# Mutating a minibinder against dephospho-CoA kinase

Target, dephospho-CoA kinase from Aquificaceae (possibly a single domain): MKHNWEDYKEKVLKLRDIFKKRNEGTETEVEVVLPGEEGYSSEVGVPYVRVRYYVDDHYHERRIDLYEYHLKKDIQDLVNLIEHFVQEFEMEIDQSEYGGG

Starting binder, 88 residues: HQEEEEEKKRLAEEGKEAEREERRIVRDLVAKYGNNPELQEYLNKLQQLKYKYRRLLEKATSPAGKRALIAEYRRDIQAIVREFEGQQ

Predicted complex (target, then binder):
Amino acid sequence: MKHNWEDYKEKVLKLRDIFKKRNEGTETEVEVVLPGEEGYSSEVGVPYVRVRYYVDDHYHERRIDLYEYHLKKDIQDLVNLIEHFVQEFEMEIDQSEYGGG
Amino acid sequence: HQEEEEEKKRLAEEGKEAEREERRIVRDLVAKYGNNPELQEYLNKLQQLKYKYRRLLEKATSPAGKRALIAEYRRDIQAIVREFEGQQ
Repeated sequence: MKHNWEDYKEKVLKLRDIFKKRNEGTETEVEVVLPGEEGYSSEVGVPYVRVRYYVDDHYHERRIDLYEYHLKKDIQDLVNLIEHFVQEFEMEIDQSEYGGG
Repeated sequence: HQEEEEEKKRLAEEGKEAEREERRIVRDLVAKYGNNPELQEYLNKLQQLKYKYRRLLEKATSPAGKRALIAEYRRDIQAIVREFEGQQ
């Protein structure tokens, strides 16, 4: 059966609201992007999370595609999963900025 | 008018400035102690501290409470650094 993210649209919109409020006043932007929206850039056609971590005068960006197995998760479990990826990304960037690759 | 919105924007910027300070401290620690096996434990403590204060600030409802949390975050950063460096 093909993935149909629209069955989870209410959950995805709620997820977007959660991260929009959660990251105010921080150096990290976590944005949920839906197919059909301006700026959507995935070939897969599923919602994705775009993470931007701002460092000085630039940012690093990573994308997390949200497949049906993500969208089936309870909202709090999905939030926790995304936060885990974001924390790992920030740690990776913070340490790589000093070259120890 | 919108004095409350201006203060909210100022507090958001103060929060970002505190996170920038932590990031600079992490960079300095890595540069100075990069081969020290204990360093990673303290970098993890700093990351956990950042997320602790992100959650507290999200839930705080007053400007004074938010300022107190930001100030406490800055002090806790320095306490972790002093603990690590005092063991070296």

The site on the target comprised a helical face from Glu83 to Tyr98, a stretch from Arg22 to Thr28 that was mostly loop, and a strand and loop from Tyr53 to Asp56. It was rich in acidic side chains, and the binder met it with helices 1 and 2.

All structures and binding outcomes here were computed, and none was measured. Every mutation was in the binder, and each mutant was compared with the template, meaning the best design up to that point.

## R20L

Arg20, in helix 1, lay against target Glu27 and formed a salt bridge with it. R20L seemed to hurt predicted binding badly. Leucine still touched Glu27 but could not pair with its charge, and binder Glu19 lost its hydrogen bond to that residue's backbone. The missing positive charge was the likely cause.

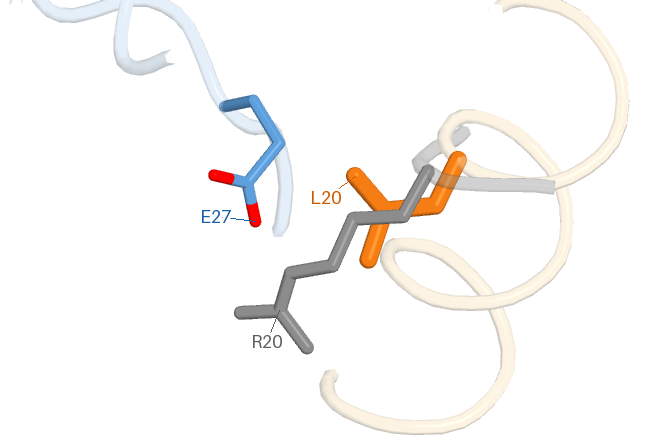
R20L beside target Glu27, with the old side chain gray, the new one orange and target residues blue. Dashes in these pictures mark polar contacts in a single prediction; the description keeps to bonds found in a majority of the models.

## E19A and R54I

Glu19 touched target Thr26 and hydrogen-bonded to the Glu27 backbone. Arg54, in helix 2, reached target Thr26, hydrogen-bonded to Thr28 and paired with Glu90. Of the two designs, the template was the better predicted binder. Ala19 only grazed target Glu27, while Ile54 rested on Arg22 and Thr26. Both positions had lost their polar links, so either could have been responsible.

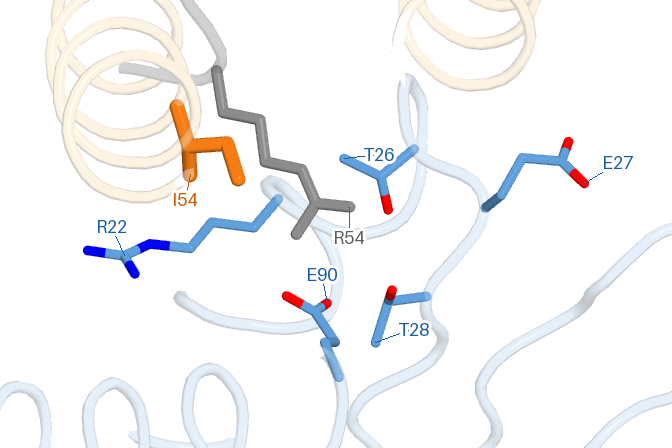
R54I with target Arg22, Thr26, Glu27, Thr28 and Glu90.

## Y51D

Tyr51, in helix 2, lay across target Glu83, Gln87 and Glu90, hydrogen-bonding to the last. With Y51D, predicted binding fell steeply, and the mutant could not be placed reliably. Aspartate probably both removed the ring's broad contact and put a negative charge between two glutamates.

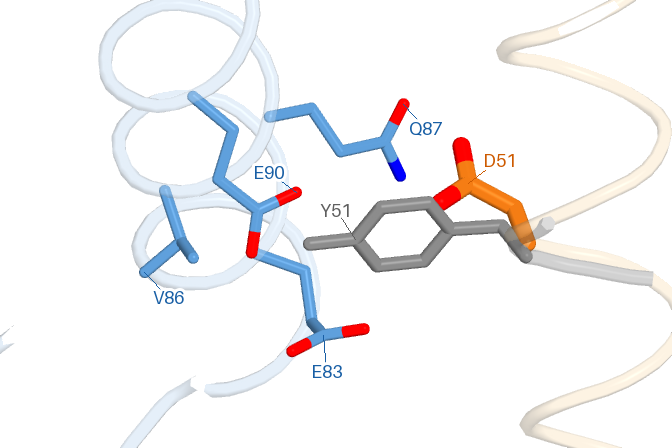
Y51D overlaid on the template's pose, with target Glu83, Val86, Gln87 and Glu90.

## K8R and Y51W

Lys8, in helix 1, only brushed target Glu24, and Tyr51 held its place on the target helix. Once both mutations were made, the binder was expected to grip more tightly, and this became the template. Arg8 formed a salt bridge with target Glu24. Trp51 kept tyrosine's partners, including the hydrogen bond, and added target Val86. Arginine's reach and the larger ring were both plausible contributors.

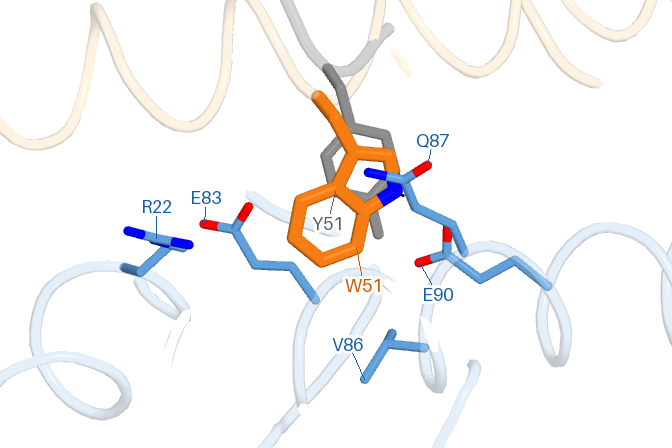
Y51W with target Arg22, Glu83, Val86, Gln87 and Glu90.

## L43K and R55D

In this template's helix 2, Leu43 had no lasting target contact and Arg55 paired with target Glu83. The mutations appeared very damaging to predicted binding. Lys43 found no partner, and Asp55 paired with target Arg22 instead. Binder Gln47 and Trp51 both lost hydrogen bonds to target Glu90, so the replacement salt bridge may have come at the cost of the fit along the helix.

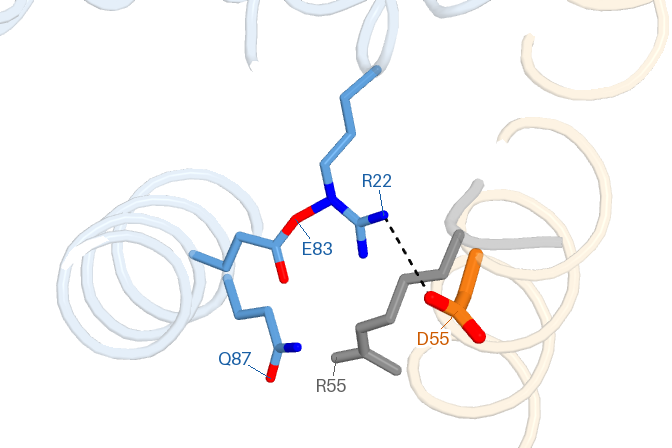
R55D with target Arg22, Glu83 and Gln87.

## L43Y

Leu43 still had no steady partner on the target. Between mutant and template, the prediction favored the mutant, and L43Y was carried forward. Tyr43 lay against target Met91 and Asp94 and hydrogen-bonded to Asp94. Binder Asn35 and Gln40 gained hydrogen bonds to target Gln95, though Arg23 and Gln47 gave up bonds of their own. A longer side chain with a hydroxyl tip apparently bridged a gap that leucine had left.

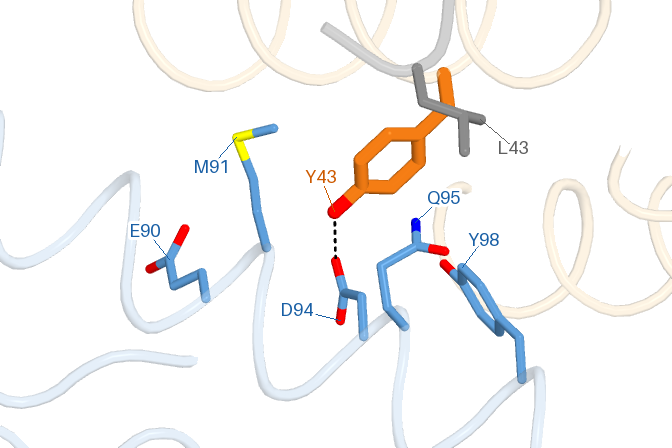
L43Y with target Glu90, Met91, Asp94, Gln95 and Tyr98.

## E58A

Glu58, in helix 2, touched target Lys21 and formed a salt bridge with Arg22. Making E58A left predicted binding about where it was, and the template was kept. Alanine still touched target Arg22. The salt bridge seemed dispensable, perhaps because water competes well for charges at the edge of an interface.

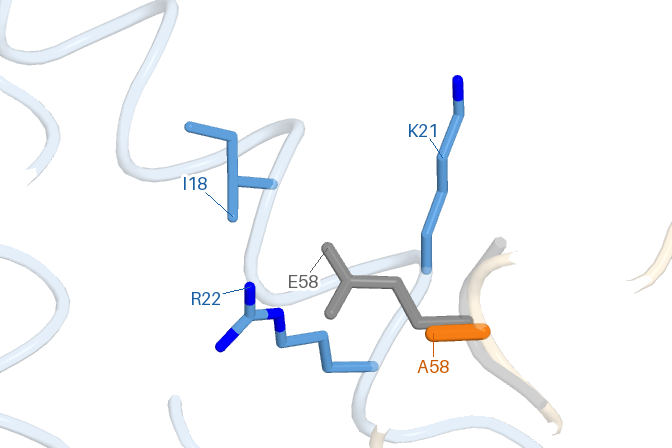
E58A with target Ile18, Lys21 and Arg22.

## K16M, R20L and E58Q

Lys16, in helix 1, lay on target Gly25 and Thr26, bonded backbone to backbone with Gly25. Arg20 paired with target Glu27, and Glu58 with target Arg22. The triple mutant was modelled as holding on far more loosely. Met16 kept the backbone bond, and Gln58 hydrogen-bonded to target Arg22 and the Ile18 backbone. Leu20 again lacked the salt bridge, and binder Glu19 now sat close to the like-charged target Glu27. R20L was the main suspect, having done badly alone.

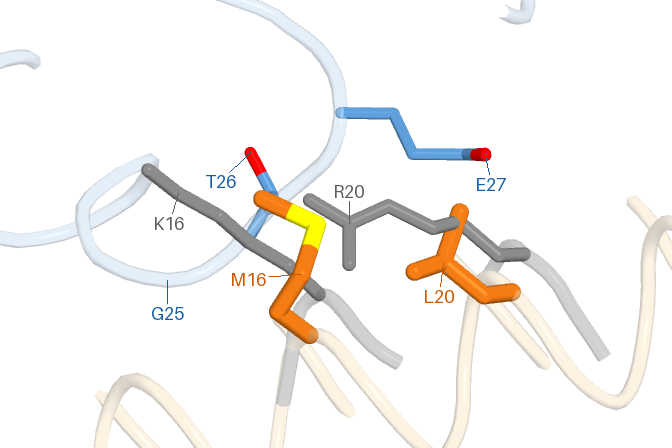
K16M and R20L with target Gly25, Thr26 and Glu27.

## R23E, V26Y and K50E

In helix 1, Arg23 paired with target Glu27 and touched Val55, while Val26 rested on target Tyr98. Lys50, in helix 2, paired with target Glu90. This set looked severely harmful to predicted binding, leaving no dependable pose. Two charge reversals facing glutamates probably caused repulsion, and the bulky Tyr26 may have added crowding.

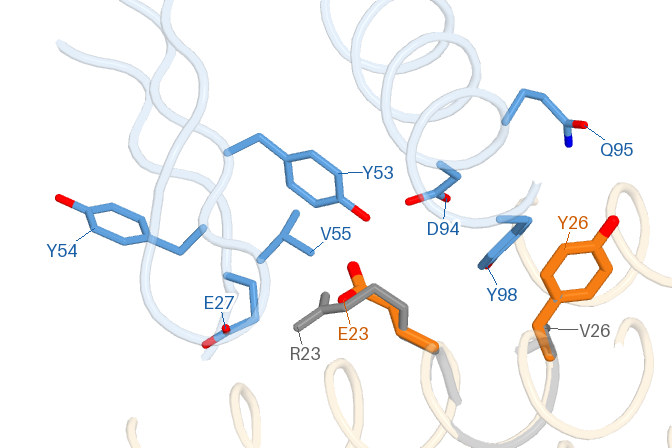
R23E and V26Y overlaid on the template's pose, with target Glu27, Tyr53, Tyr54, Val55, Asp94, Gln95 and Tyr98.

## E19N and Y43W

Glu19 touched target Thr26 and bonded to the Glu27 backbone, while Tyr43 touched target Met91 and bonded to Asp94. The template came out as the stronger predicted binder. Asn19 hardly reached the target loop. Trp43 spread over target Met91, Asp94, Gln95, Tyr98 and Gly99 but made no hydrogen bond, and binder Val26 and Val30 came off target Tyr98. The wider contact apparently did not repay these losses.

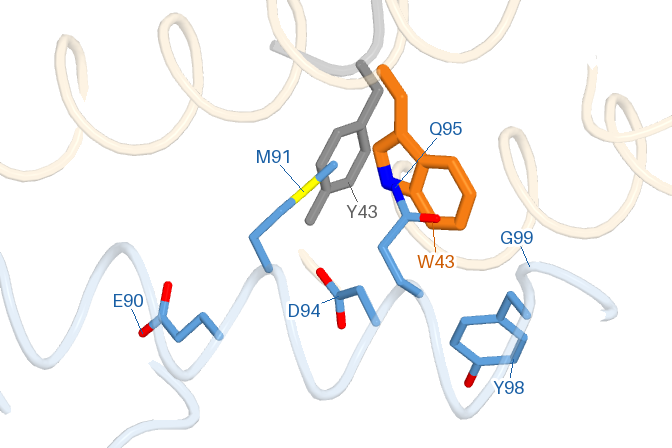
Y43W with target Glu90, Met91, Asp94, Gln95, Tyr98 and Gly99.

## R54I

Arg54 still linked target Thr26 and Thr28 to Glu90. With this mutation alone, computed binding dropped sharply and no trustworthy pose emerged. Isoleucine could supply neither the hydrogen bond nor the salt bridge, suggesting that arginine anchored both parts of the site. The contacts did not explain why the earlier mutant with E19A, on a different template, had suffered less.

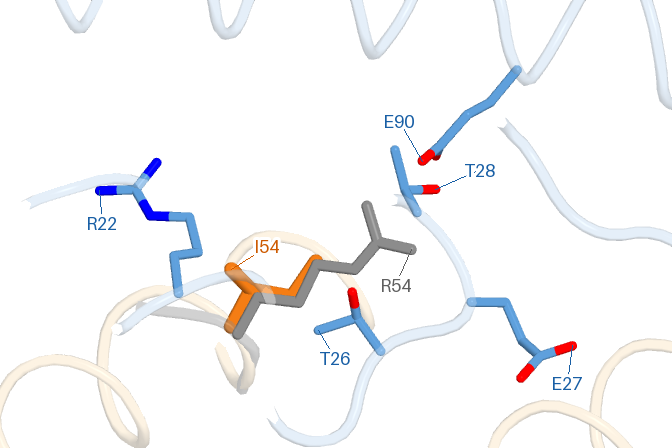
R54I overlaid on the template's pose, with target Arg22, Thr26, Glu27, Thr28 and Glu90.

## K16L, Q40R and R54E

Lys16 sat on target Gly25 and Thr26, Gln40 in helix 2 bonded to target Gln95, and Arg54 paired with target Glu90. After these mutations, the predicted grip was much weaker and the binder's placement uncertain. A glutamate facing target Glu90 was the likeliest problem, although the other mutations could have contributed.

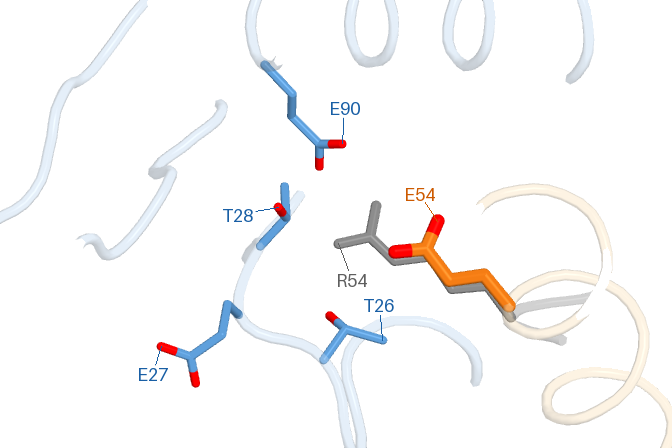
R54E overlaid on the template's pose, with target Thr26, Glu27, Thr28 and Glu90.

## H1S, Q47F and R82A

His1, at the N-terminus, and Arg82, in helix 3, had no regular target contact. Gln47 only skimmed target Met91 and Asp94. The combination seemed to help predicted binding and became the template. Phe47 settled on target Gln87, Glu90 and Met91, and binder Arg23 regained a bond to the target Tyr54 backbone, though the bonds to target Gln95 disappeared. Ser1 and Ala82 stayed off the target, so the ring was the plausible source of the gain, but it was never tested alone.

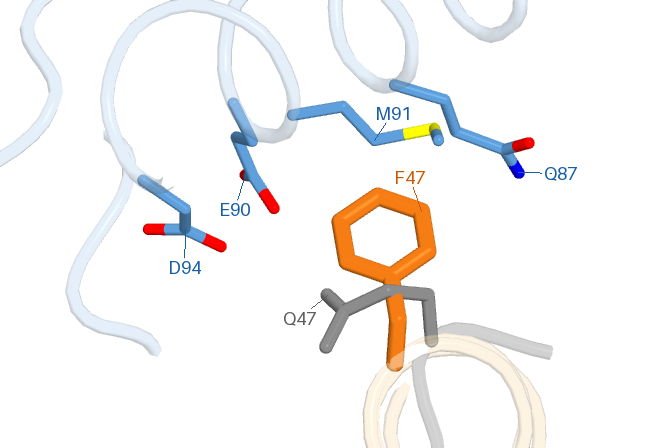
Q47F with target Gln87, Glu90, Met91 and Asp94.

## Y43V, K50I and W51Y

Tyr43 bonded to target Asp94 and touched Tyr98, Lys50 paired with target Glu90, and Trp51 covered target Glu83, Val86, Gln87 and Glu90. The template was by far the better binder in the prediction. The pose shifted, taking Tyr51 to target Gln87, Met91 and Asp94, while Val43 and Ile50 made little or no contact. Binder Arg8 and Lys16 lost their bonds to the target loop. Weakening three holds on one helix probably let the binder slide.

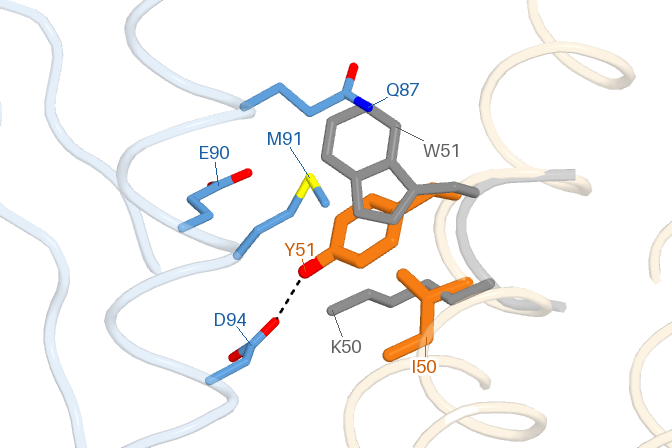
W51Y and K50I, with the template overlaid on the mutant's pose and target Gln87, Glu90, Met91 and Asp94 drawn.

## R27V

Arg27, in helix 1, formed a salt bridge with target Asp56. On making R27V, predicted binding went down a long way. The binder docked differently, with Val27 against target Glu92, Gln95 and Ser96. The salt bridge had probably helped fix the original orientation.

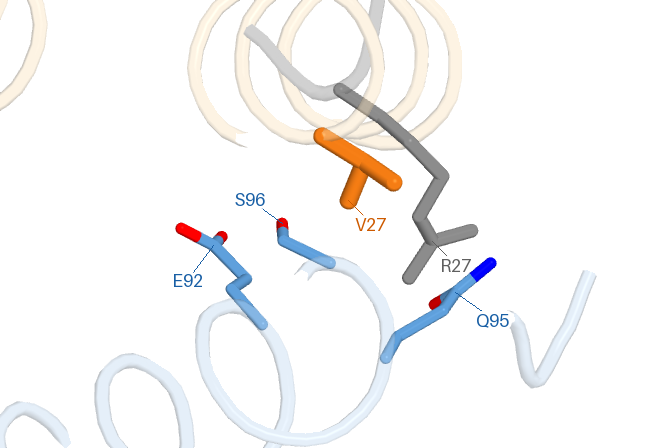
R27V, with the template overlaid on the mutant's pose and target Glu92, Gln95 and Ser96 drawn.

## G15F, R20K and R27D

Gly15, in helix 1, was just within reach of target Gly25. Arg20 paired with target Glu27, and Arg27 with target Asp56. With all three replaced, a much looser hold was expected. Phe15 touched target Thr26, but Lys20 made no salt bridge despite its charge, and Asp27 only grazed target Tyr98. Losing both ion pairs was the likely explanation.

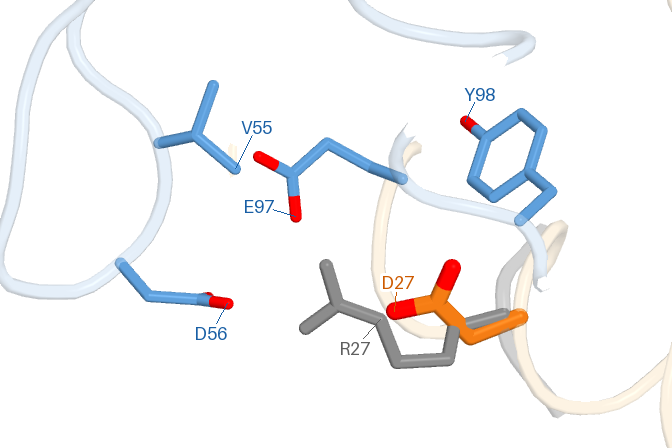
R27D with target Val55, Asp56, Glu97 and Tyr98.

## K16H and V26Y

Lys16 lay along target Gly25 and Thr26, and Val26 against target Tyr98. The pair appeared to weaken predicted binding greatly, and no convincing pose was found. Both mutants carrying V26Y had ended this way, hinting at too little room for a ring, but neither isolated it.

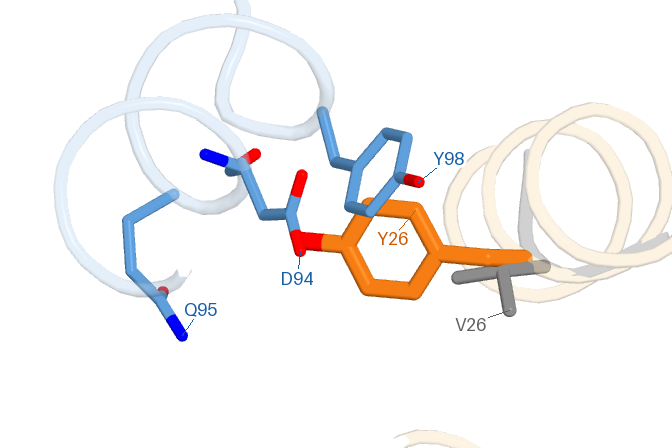
V26Y overlaid on the template's pose, with target Asp94, Gln95 and Tyr98.

## R23G

Arg23 hydrogen-bonded to target Tyr53 and the Tyr54 backbone, and touched Val55 and Tyr98. Of the two, the template had the better computed binding. Gly23 kept only a faint contact with target Tyr98. The lost links to the strand probably mattered, and glycine may also have loosened the helix.

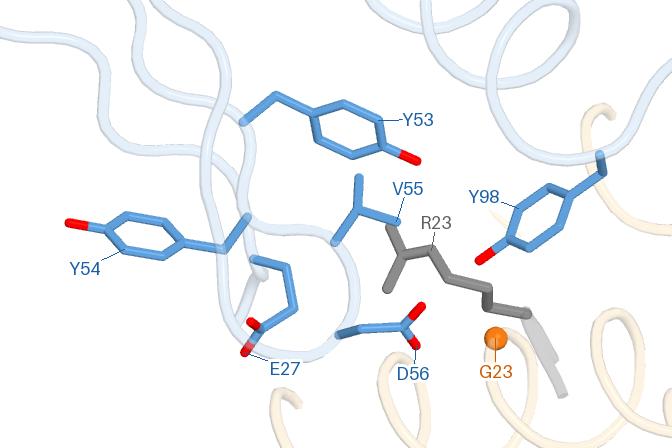
R23G with target Glu27, Tyr53, Tyr54, Val55, Asp56 and Tyr98.

## A12K, R20K and R54N

Ala12, in helix 1, lightly touched target Gly25. Arg20 paired with target Glu27, and Arg54 linked target Thr28 and Glu90. With these mutations, predicted binding fell heavily. The binder took another pose, with Asn54 on target Phe85 and neither new lysine in steady contact. Removing two anchoring arginines was the probable cause.

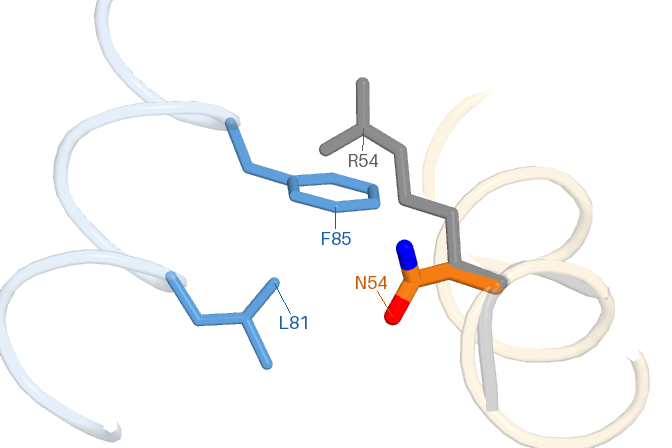
R54N, with the template overlaid on the mutant's pose and target Leu81 and Phe85 drawn.

## The best design and what the target favored

The best design carried H1S, K8R, L43Y, Q47F, Y51W and R82A. It had a confidently modelled interface and was predicted to bind far better than the start.

Final binder: SQEEEEERKRLAEEGKEAEREERRIVRDLVAKYGNNPELQEYYNKLFQLKWKYRRLLEKATSPAGKRALIAEYRRDIQAIVAEFEGQQ

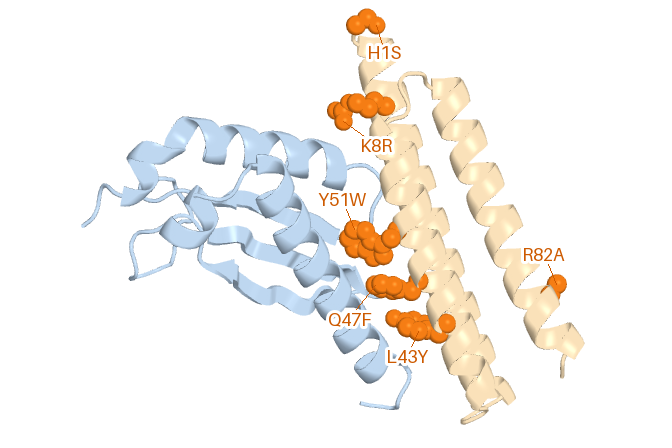
The final complex, with the target pale blue, the binder pale orange and side chains that differ from the start as orange spheres.

The predictions favored long, positive side chains facing the target's acids and backbone. Single mutations supported binder Arg20 at target Glu27, Arg23 at the Tyr53 strand, Arg27 at Asp56, and Arg54 between Thr28 and Glu90. Binder Arg8, Lys50 and Arg55 fitted the same pattern but were only changed alongside other residues.

Along the target helix, the predictions favored aromatic rings: binder Tyr43 bonding to target Asp94, Phe47 over Met91, and Trp51 reaching Val86 and Glu90. Only the gain from Tyr43 was isolated. Keeping binder Lys16 and Glu19 on the target loop and a small Val26 against target Tyr98 also looked safer, on evidence from combined mutations, while position 58 tolerated alanine.

The things to avoid, by these predictions, were acidic residues facing the target's carboxylates, shorter or hydrophobic replacements for the anchoring arginines, and extra bulk gained at the expense of a hydrogen bond.